Mutating a nanobody against a DUF4325 domain-containing protein

Target sequence: MTKIELYNYTGDFAENKDIAKDLRINCIEPNIVNDSVQLDFNNITSATQSFIHALISNVIRINGVDVLDRLYFKNCNDQIKTIINIVVDYVQDGIFIDPEDM

Starting nanobody sequence: QVQLVESGGGLVQAGGSLRLSCAASGSLTRKRIMGWYRQAPGKQRELVAAITADGDTKYADSVKGRFTISRDNAKNTVYLQMNSLKPGDTAVYYCNLEQYTGVIVDEYWGQGTQVTVSS

Folding the sequences together gives this model.
Amino acid sequence: MTKIELYNYTGDFAENKDIAKDLRINCIEPNIVNDSVQLDFNNITSATQSFIHALISNVIRINGVDVLDRLYFKNCNDQIKTIINIVVDYVQDGIFIDPEDM
Amino acid sequence: QVQLVESGGGLVQAGGSLRLSCAASGSLTRKRIMGWYRQAPGKQRELVAAITADGDTKYADSVKGRFTISRDNAKNTVYLQMNSLKPGDTAVYYCNLEQYTGVIVDEYWGQGTQVTVSS
Repeated sequence: MTKIELYNYTGDFAENKDIAKDLRINCIEPNIVNDSVQLDFNNITSATQSFIHALISNVIRINGVDVLDRLYFKNCNDQIKTIINIVVDYVQDGIFIDPEDM
Repeated sequence: QVQLVESGGGLVQAGGSLRLSCAASGSLTRKRIMGWYRQAPGKQRELVAAITADGDTKYADSVKGRFTISRDNAKNTVYLQMNSLKPGDTAVYYCNLEQYTGVIVDEYWGQGTQVTVSS
């Protein structure tokens, strides 16, 4: 299992899409094929939907829904849990694919 | 919301035994892992033993053959039977619970109970 502590990259507010894209490409995508990835939201007080979307949407689209058995979100507050569920639902339904997140 | 209540720590002579208990209450899920970590002064917290809801166990190498983790599902309680205790087992012992709801993982910690093993 690859563990990523998001606070070390974002501080307490996870909003920067460029940071999300860097984490996705450099930390999530290389490890998700043959391993589990855990994203630790400890000390994260808030996140934007655009950050979460940039972080995980292309991972799910390229690898398929089975990747959700290997992708974990730890220590999320209730608002962040809601956003994660919204983003996961969007990607599974094919409702939105931002070309910038590819 | 989950609460963990630890008990059973104390002072014991080398070669002695202790049994730690950790009772979980609140909004528990079926897919969960409970276990024990310990932290000695100046050291990092380390896994001692863990048990899944299905009864699968894992032990640190330093405690294999001496410590046994077990569970009582009816009481949502895990136990750590510590036999053949050594001064090196002296630490604060923390109960830990990880539980899974789909992709979401929630982790909870007890307050810790001191175990002191005298020569």

The site on the target, a DUF4325 domain-containing protein, comprised a strand from Leu71 to Lys74, the loop residues Asn75 and Cys76, and the helical residues Leu68, Lys81, Ile84, Asn85 and Val88. The nanobody met it through CDR3, where Val103 and Val105 formed backbone hydrogen bonds with the target's Phe73 and Asn75. Numbering is sequential along each chain and follows no antibody scheme. Nothing was measured: all structures and binding outcomes were computed. Each step mutated the best design so far, the incumbent.

Step 1 changed Glu98 to Asp and Ile104 to Phe, both in CDR3. Benchmarked against the starting design, the variant ranked higher for predicted binding and became the incumbent. Asp98 kept the salt bridge to the target's Lys74. Ile104 had rested against the target's Lys81 and Ile84, and the larger Phe also reached Phe73 and Asn85, while the binder's Glu107 gained a hydrogen bond to the Asn75 backbone. Fuller packing was a plausible cause, but the pairing left the credit unassigned.

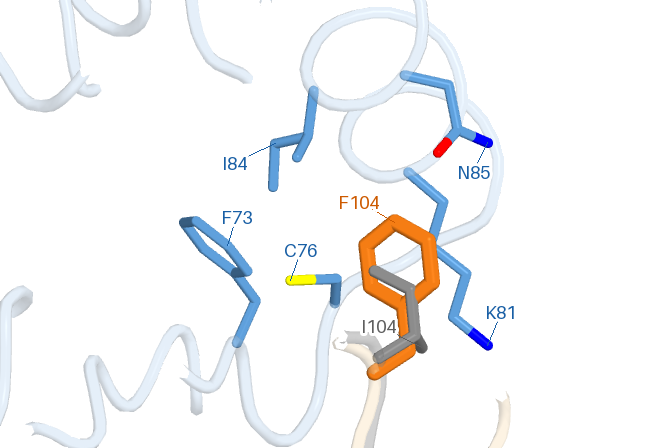
Ile104 to Phe, with the old side chain gray, the new one orange, and the target's Phe73, Lys81, Ile84 and Asn85 blue. Dashes in these pictures mark polar contacts in a single prediction; the text counts only contacts that most of the models share.

Step 2 changed Val105 to Ile, and the variant was predicted to perform on par with the incumbent, which stayed. Both side chains lay against the target's Tyr72 and Lys74, with the backbone bonds to Phe73 and Asn75 intact. Ile also reached the target's Gln38, but its extra carbon apparently added little to what a branched, nonpolar residue already supplied.

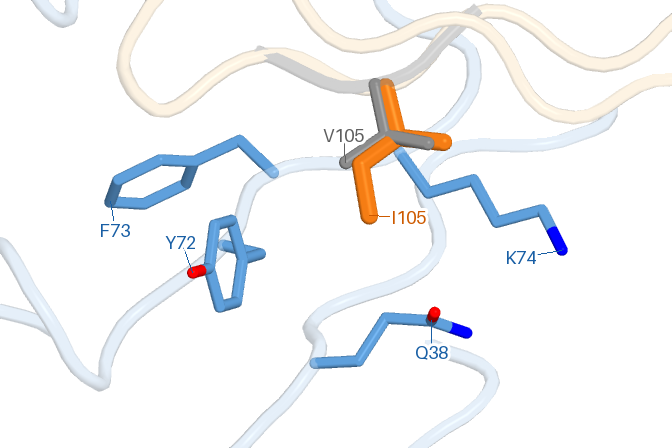
Val105 to Ile beside the target's Gln38, Tyr72, Phe73 and Lys74.

Step 3 changed Asp98 to Gln. The mutant was expected to bind less avidly than the incumbent and was dropped. The salt bridge with the target's Lys74 gave way to a glancing contact, suggesting that a neutral amide could not replace a negative charge opposite this lysine.

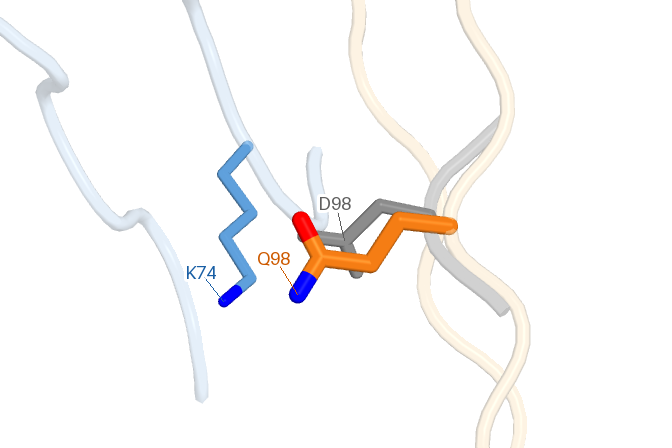
Asp98 to Gln near the target's Lys74.

Step 4 changed Glu107 to Gln in CDR3, and the variant ranked below the incumbent for predicted binding. Gln still lay along the target's Lys74 and bonded to the Asn75 backbone, but the salt bridge to Lys74 was gone. Since the two side chains are nearly the same shape, the lost charge was the likely cost.

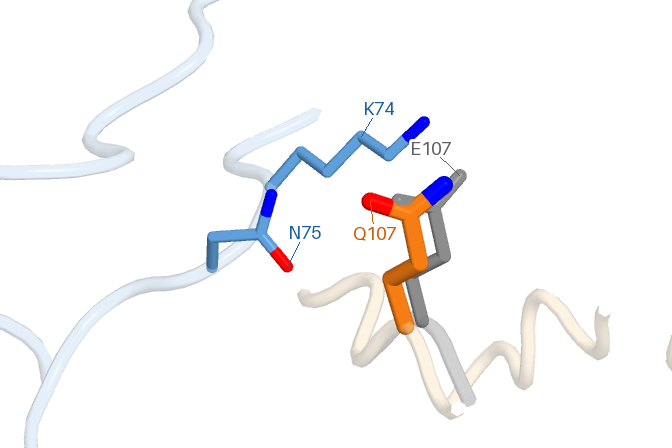
Glu107 to Gln beside the target's Lys74 and Asn75.

Step 5 changed Val103 to Tyr. Against the target, the variant was modelled to perform better than the incumbent, and replaced it. Tyr preserved Val's contacts with the target's Leu68 and Phe73, including the backbone bond, while extending to Val88 and hydrogen bonding with Asn85. The ring probably covered nonpolar surface between strand and helix that Val was too short to reach.

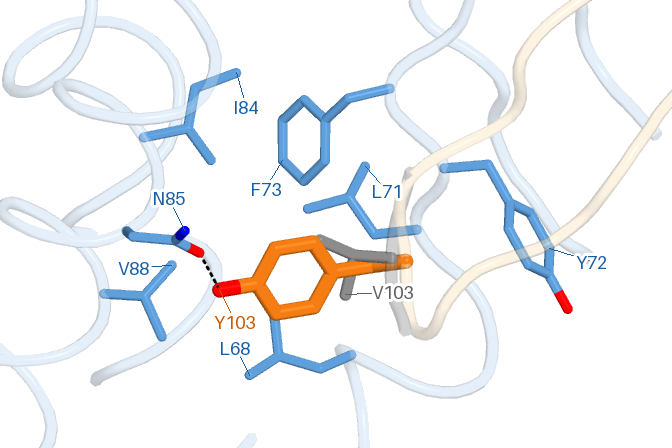
Val103 to Tyr among the target's Leu68, Phe73, Asn85 and Val88.

Step 6 changed Tyr103 to Val and Phe104 to Ile. The mutant was expected to bind far less avidly than the incumbent and was discarded. Val103 lost the target's Val88 and Asn85, and Ile104 touched only Lys81, giving up Phe73, Ile84 and Asn85. Removing both rings seemed to strip away much of the hydrophobic packing, though the cost could not be divided between them.

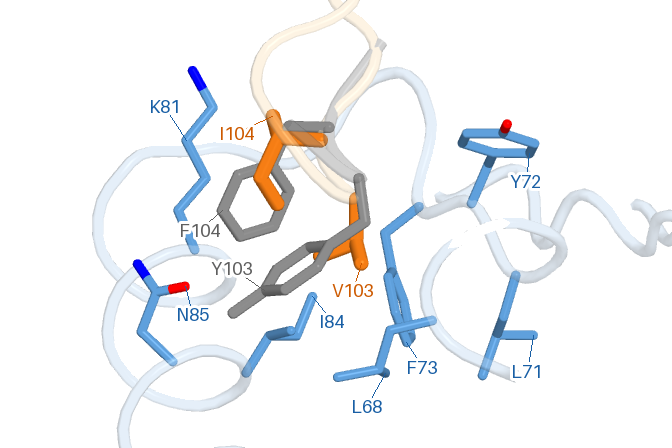
Tyr103 to Val and Phe104 to Ile, with the target's Leu68, Phe73, Lys81, Ile84 and Asn85.

Step 7 changed Arg32 to Asn in CDR1. Benchmarked against the incumbent, the variant ranked higher for predicted binding and was carried forward. Neither residue made a lasting contact with the target, so the contacts did not explain the gain. Less positive charge facing a lysine-bearing site, or a shift in the loop, were possibilities only.

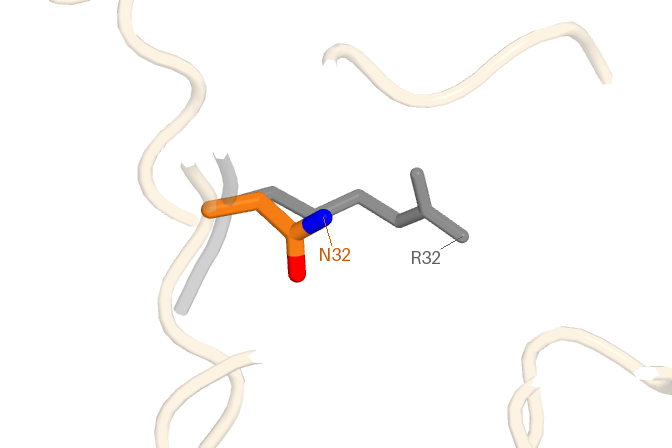
Arg32 to Asn, with no target residue near enough to be drawn.

Step 8 changed Asp98 to Glu and Tyr103 to Val, and the variant was predicted to perform worse than the incumbent. Glu98 maintained the salt bridge to the target's Lys74, whereas Val103 no longer reached Val88 or bonded with Asn85. The visible losses lay at position 103, although a contribution from the longer acid could not be excluded.

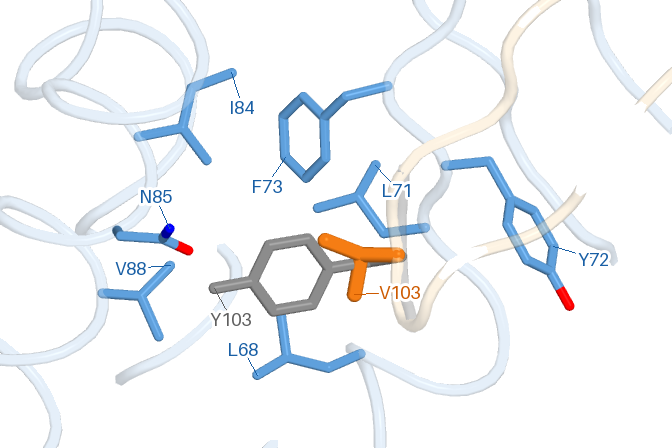
Tyr103 to Val near the target's Leu68, Phe73, Asn85 and Val88.

Step 9 changed Asp106 to His in CDR3. The mutant was expected to bind less avidly, so the incumbent stayed. Asp had formed a salt bridge with the target's helical Lys81, while His only brushed Asn75. A mostly neutral imidazole presumably left that lysine without a charged partner.

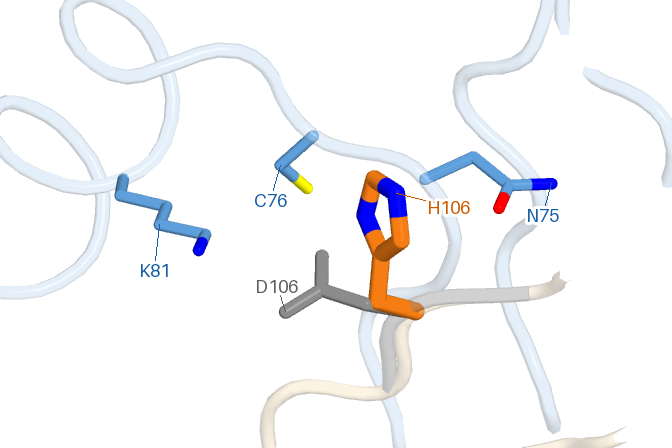
Asp106 to His near the target's Asn75, Cys76 and Lys81.

Step 10 changed Phe104 to Lys, and the variant ranked far below the incumbent for predicted binding. No reliable bound arrangement emerged, so its contacts could not be read. Phe had nestled among the target's Phe73, Lys81, Ile84 and Asn85. A positive charge there would probably be both costly to bury and repelled by Lys81.

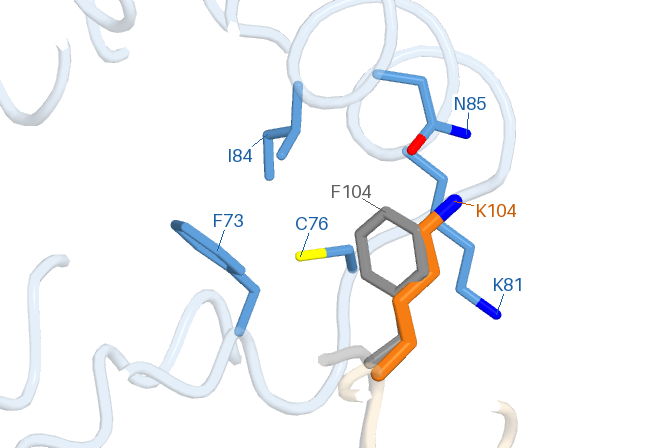
Phe104 to Lys, laid onto the incumbent's pose, with the target's Phe73, Lys81, Ile84 and Asn85.

Step 11 changed Val105 to Gln. Against the target, the variant was modelled to perform far worse than the incumbent. Gln retained the backbone bonds and the contact with the target's Lys74, and added a hydrogen bond to Gln38, but no longer lay against Tyr72. The binder's Asp98 also lost its salt bridge to Lys74, and Lys31 in CDR1 lost a hydrogen bond it made to Tyr72 in the incumbent. A compact nonpolar residue at 105 seemed to support these neighboring interactions, and the new polar contact did not compensate.

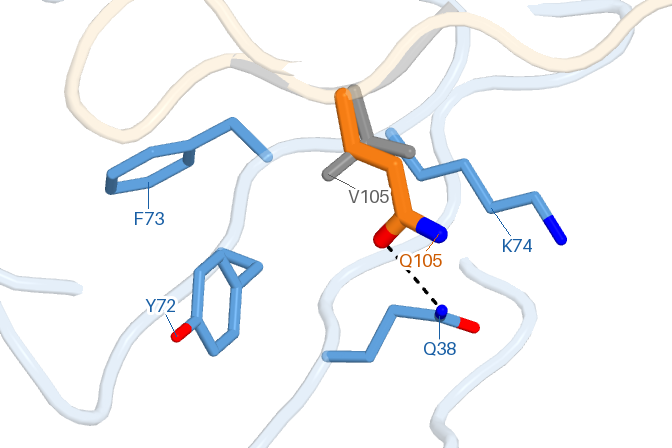
Val105 to Gln beside the target's Gln38, Tyr72, Phe73 and Lys74.

Step 12 changed Lys31 to Gln and Asp98 to Trp. The mutant was expected to bind far less avidly than the incumbent and was set aside. Gln31 lost the hydrogen bond to the target's Tyr72 and found no steady substitute. Trp98 leaned on the target's Lys74 but could not pair with its charge. That fitted the apparent need for an acid at 98, though the share due to position 31 remained unknown.

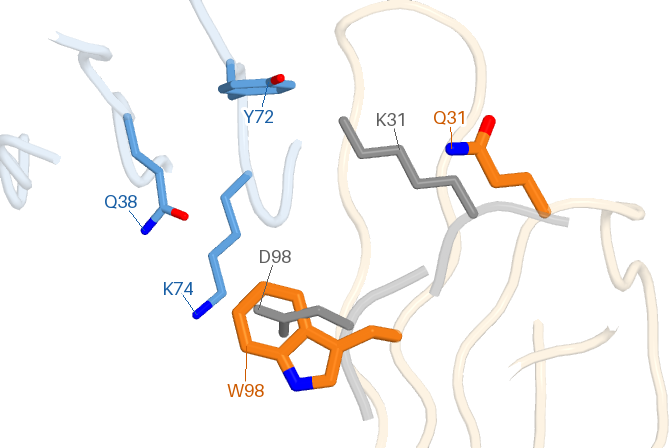
Asp98 to Trp and Lys31 to Gln, with the target's Gln38, Tyr72 and Lys74.

Step 13 changed Tyr103 to Phe. The variant ranked about equally with the incumbent for predicted binding, and Tyr was kept. Phe gave up the hydrogen bond to the target's Asn85 while still covering Leu68, Phe73 and Val88 and holding the backbone bond. This implied that the ring supplied most of Tyr's benefit and the hydroxyl little.

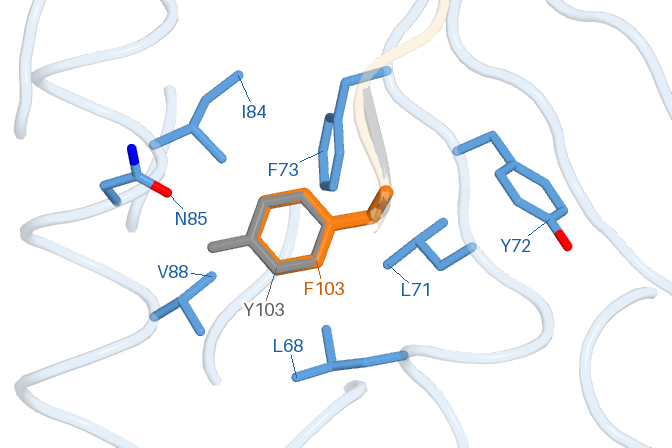
Tyr103 to Phe among the target's Leu68, Phe73, Asn85 and Val88.

Step 14 changed Tyr100 to Leu and Tyr103 to Trp, both in CDR3, and the variant was predicted to perform far worse than the incumbent. Leu100 still touched the target's Tyr72, and Trp103 kept the packing and backbone bond of Tyr, though not its bond to Asn85. The binder's Phe104 gained contact with Cys76, while Lys31 lost its bond to Tyr72. These modest changes hardly explained so large a fall. Losing the ring at 100 or crowding at 103 could have been responsible.

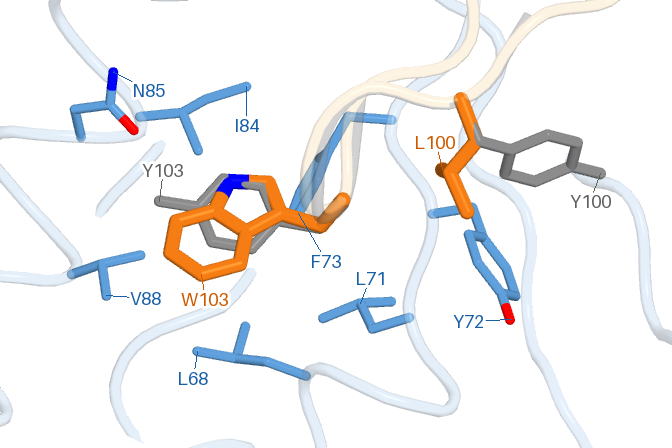
Tyr103 to Trp and Tyr100 to Leu, with the target's Leu68, Tyr72, Phe73 and Val88.

Step 15 changed Tyr100 to His and Tyr103 to Phe. The mutant was expected to bind less avidly than the incumbent and was dropped. His100 remained against the target's Tyr72, and Phe103 lost only the bond to Asn85. Because Phe103 alone had been about neutral, His100 was the likelier cause, perhaps because its smaller, more polar ring made a poorer partner for Tyr72.

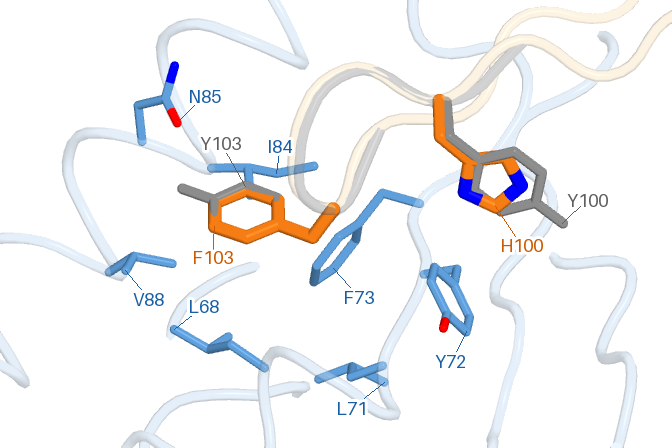
Tyr103 to Phe and Tyr100 to His, with the target's Leu68, Tyr72, Phe73 and Val88.

Step 16 changed Tyr103 to Val alone, and the variant ranked below the incumbent for predicted binding. Val again held the target's Leu68 and Phe73 but missed Val88 and Asn85. This mutation could therefore account for step 8, leaving no clear preference between Asp and Glu at 98. The steeper fall in step 6, although it preceded Asn32, suggested that Phe104 made its own contribution.

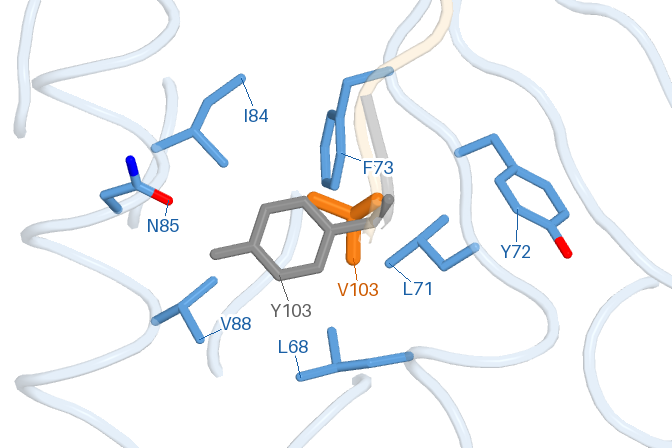
Tyr103 to Val among the target's Leu68, Phe73, Asn85 and Val88.

Step 17 changed Glu107 to Leu. Against the target, the variant was modelled to perform worse than the incumbent. Leu lay along the target's Lys74 but made neither the salt bridge nor the hydrogen bond to the Asn75 backbone. As with Gln, contact without charge appeared insufficient.

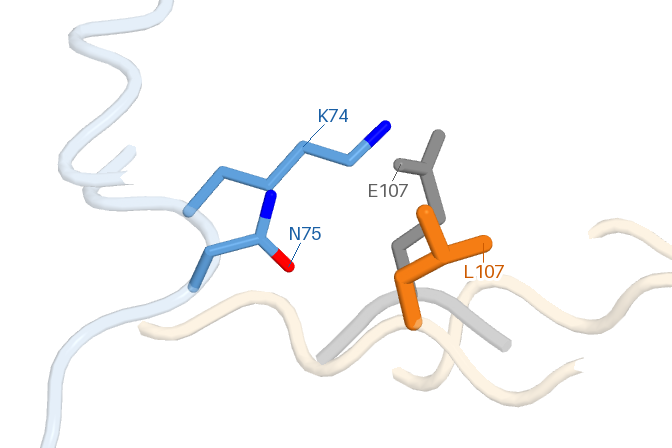
Glu107 to Leu beside the target's Lys74 and Asn75.

The best design overall was the incumbent from step 7, carrying Arg32 to Asn, Glu98 to Asp, Val103 to Tyr and Ile104 to Phe. Its predicted binding ranked far above that of the start, and its interface was modelled with confidence.

Final nanobody sequence: QVQLVESGGGLVQAGGSLRLSCAASGSLTRKNIMGWYRQAPGKQRELVAAITADGDTKYADSVKGRFTISRDNAKNTVYLQMNSLKPGDTAVYYCNLDQYTGYFVDEYWGQGTQVTVSS

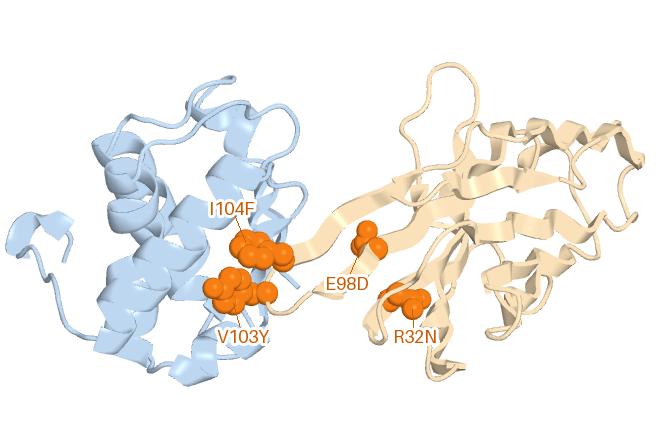
The final complex, with the target pale blue, the binder pale orange and the side chains that differ from the start as orange spheres.

The predictions favored a CDR3 that paired through its backbone with the target's Phe73 and Asn75 and set aromatic rings between strand and helix. That meant Tyr or Phe at binder position 103, reaching Leu68 and Val88, and Phe at 104, against Phe73 and Ile84. Position 105 suited Val or Ile beside the target's Tyr72, and Tyr100 appeared worth keeping there too. Acids were favored at 98 and 107 for the target's Lys74, and at 106 for Lys81. In CDR1, Asn32 was preferred to Arg for unclear reasons, while the value of Lys31 was never isolated. The changes to avoid, by the same predictions, were neutralizing any of those acids, shrinking the rings at 103 and 104, and placing Lys at 104 or Gln at 105.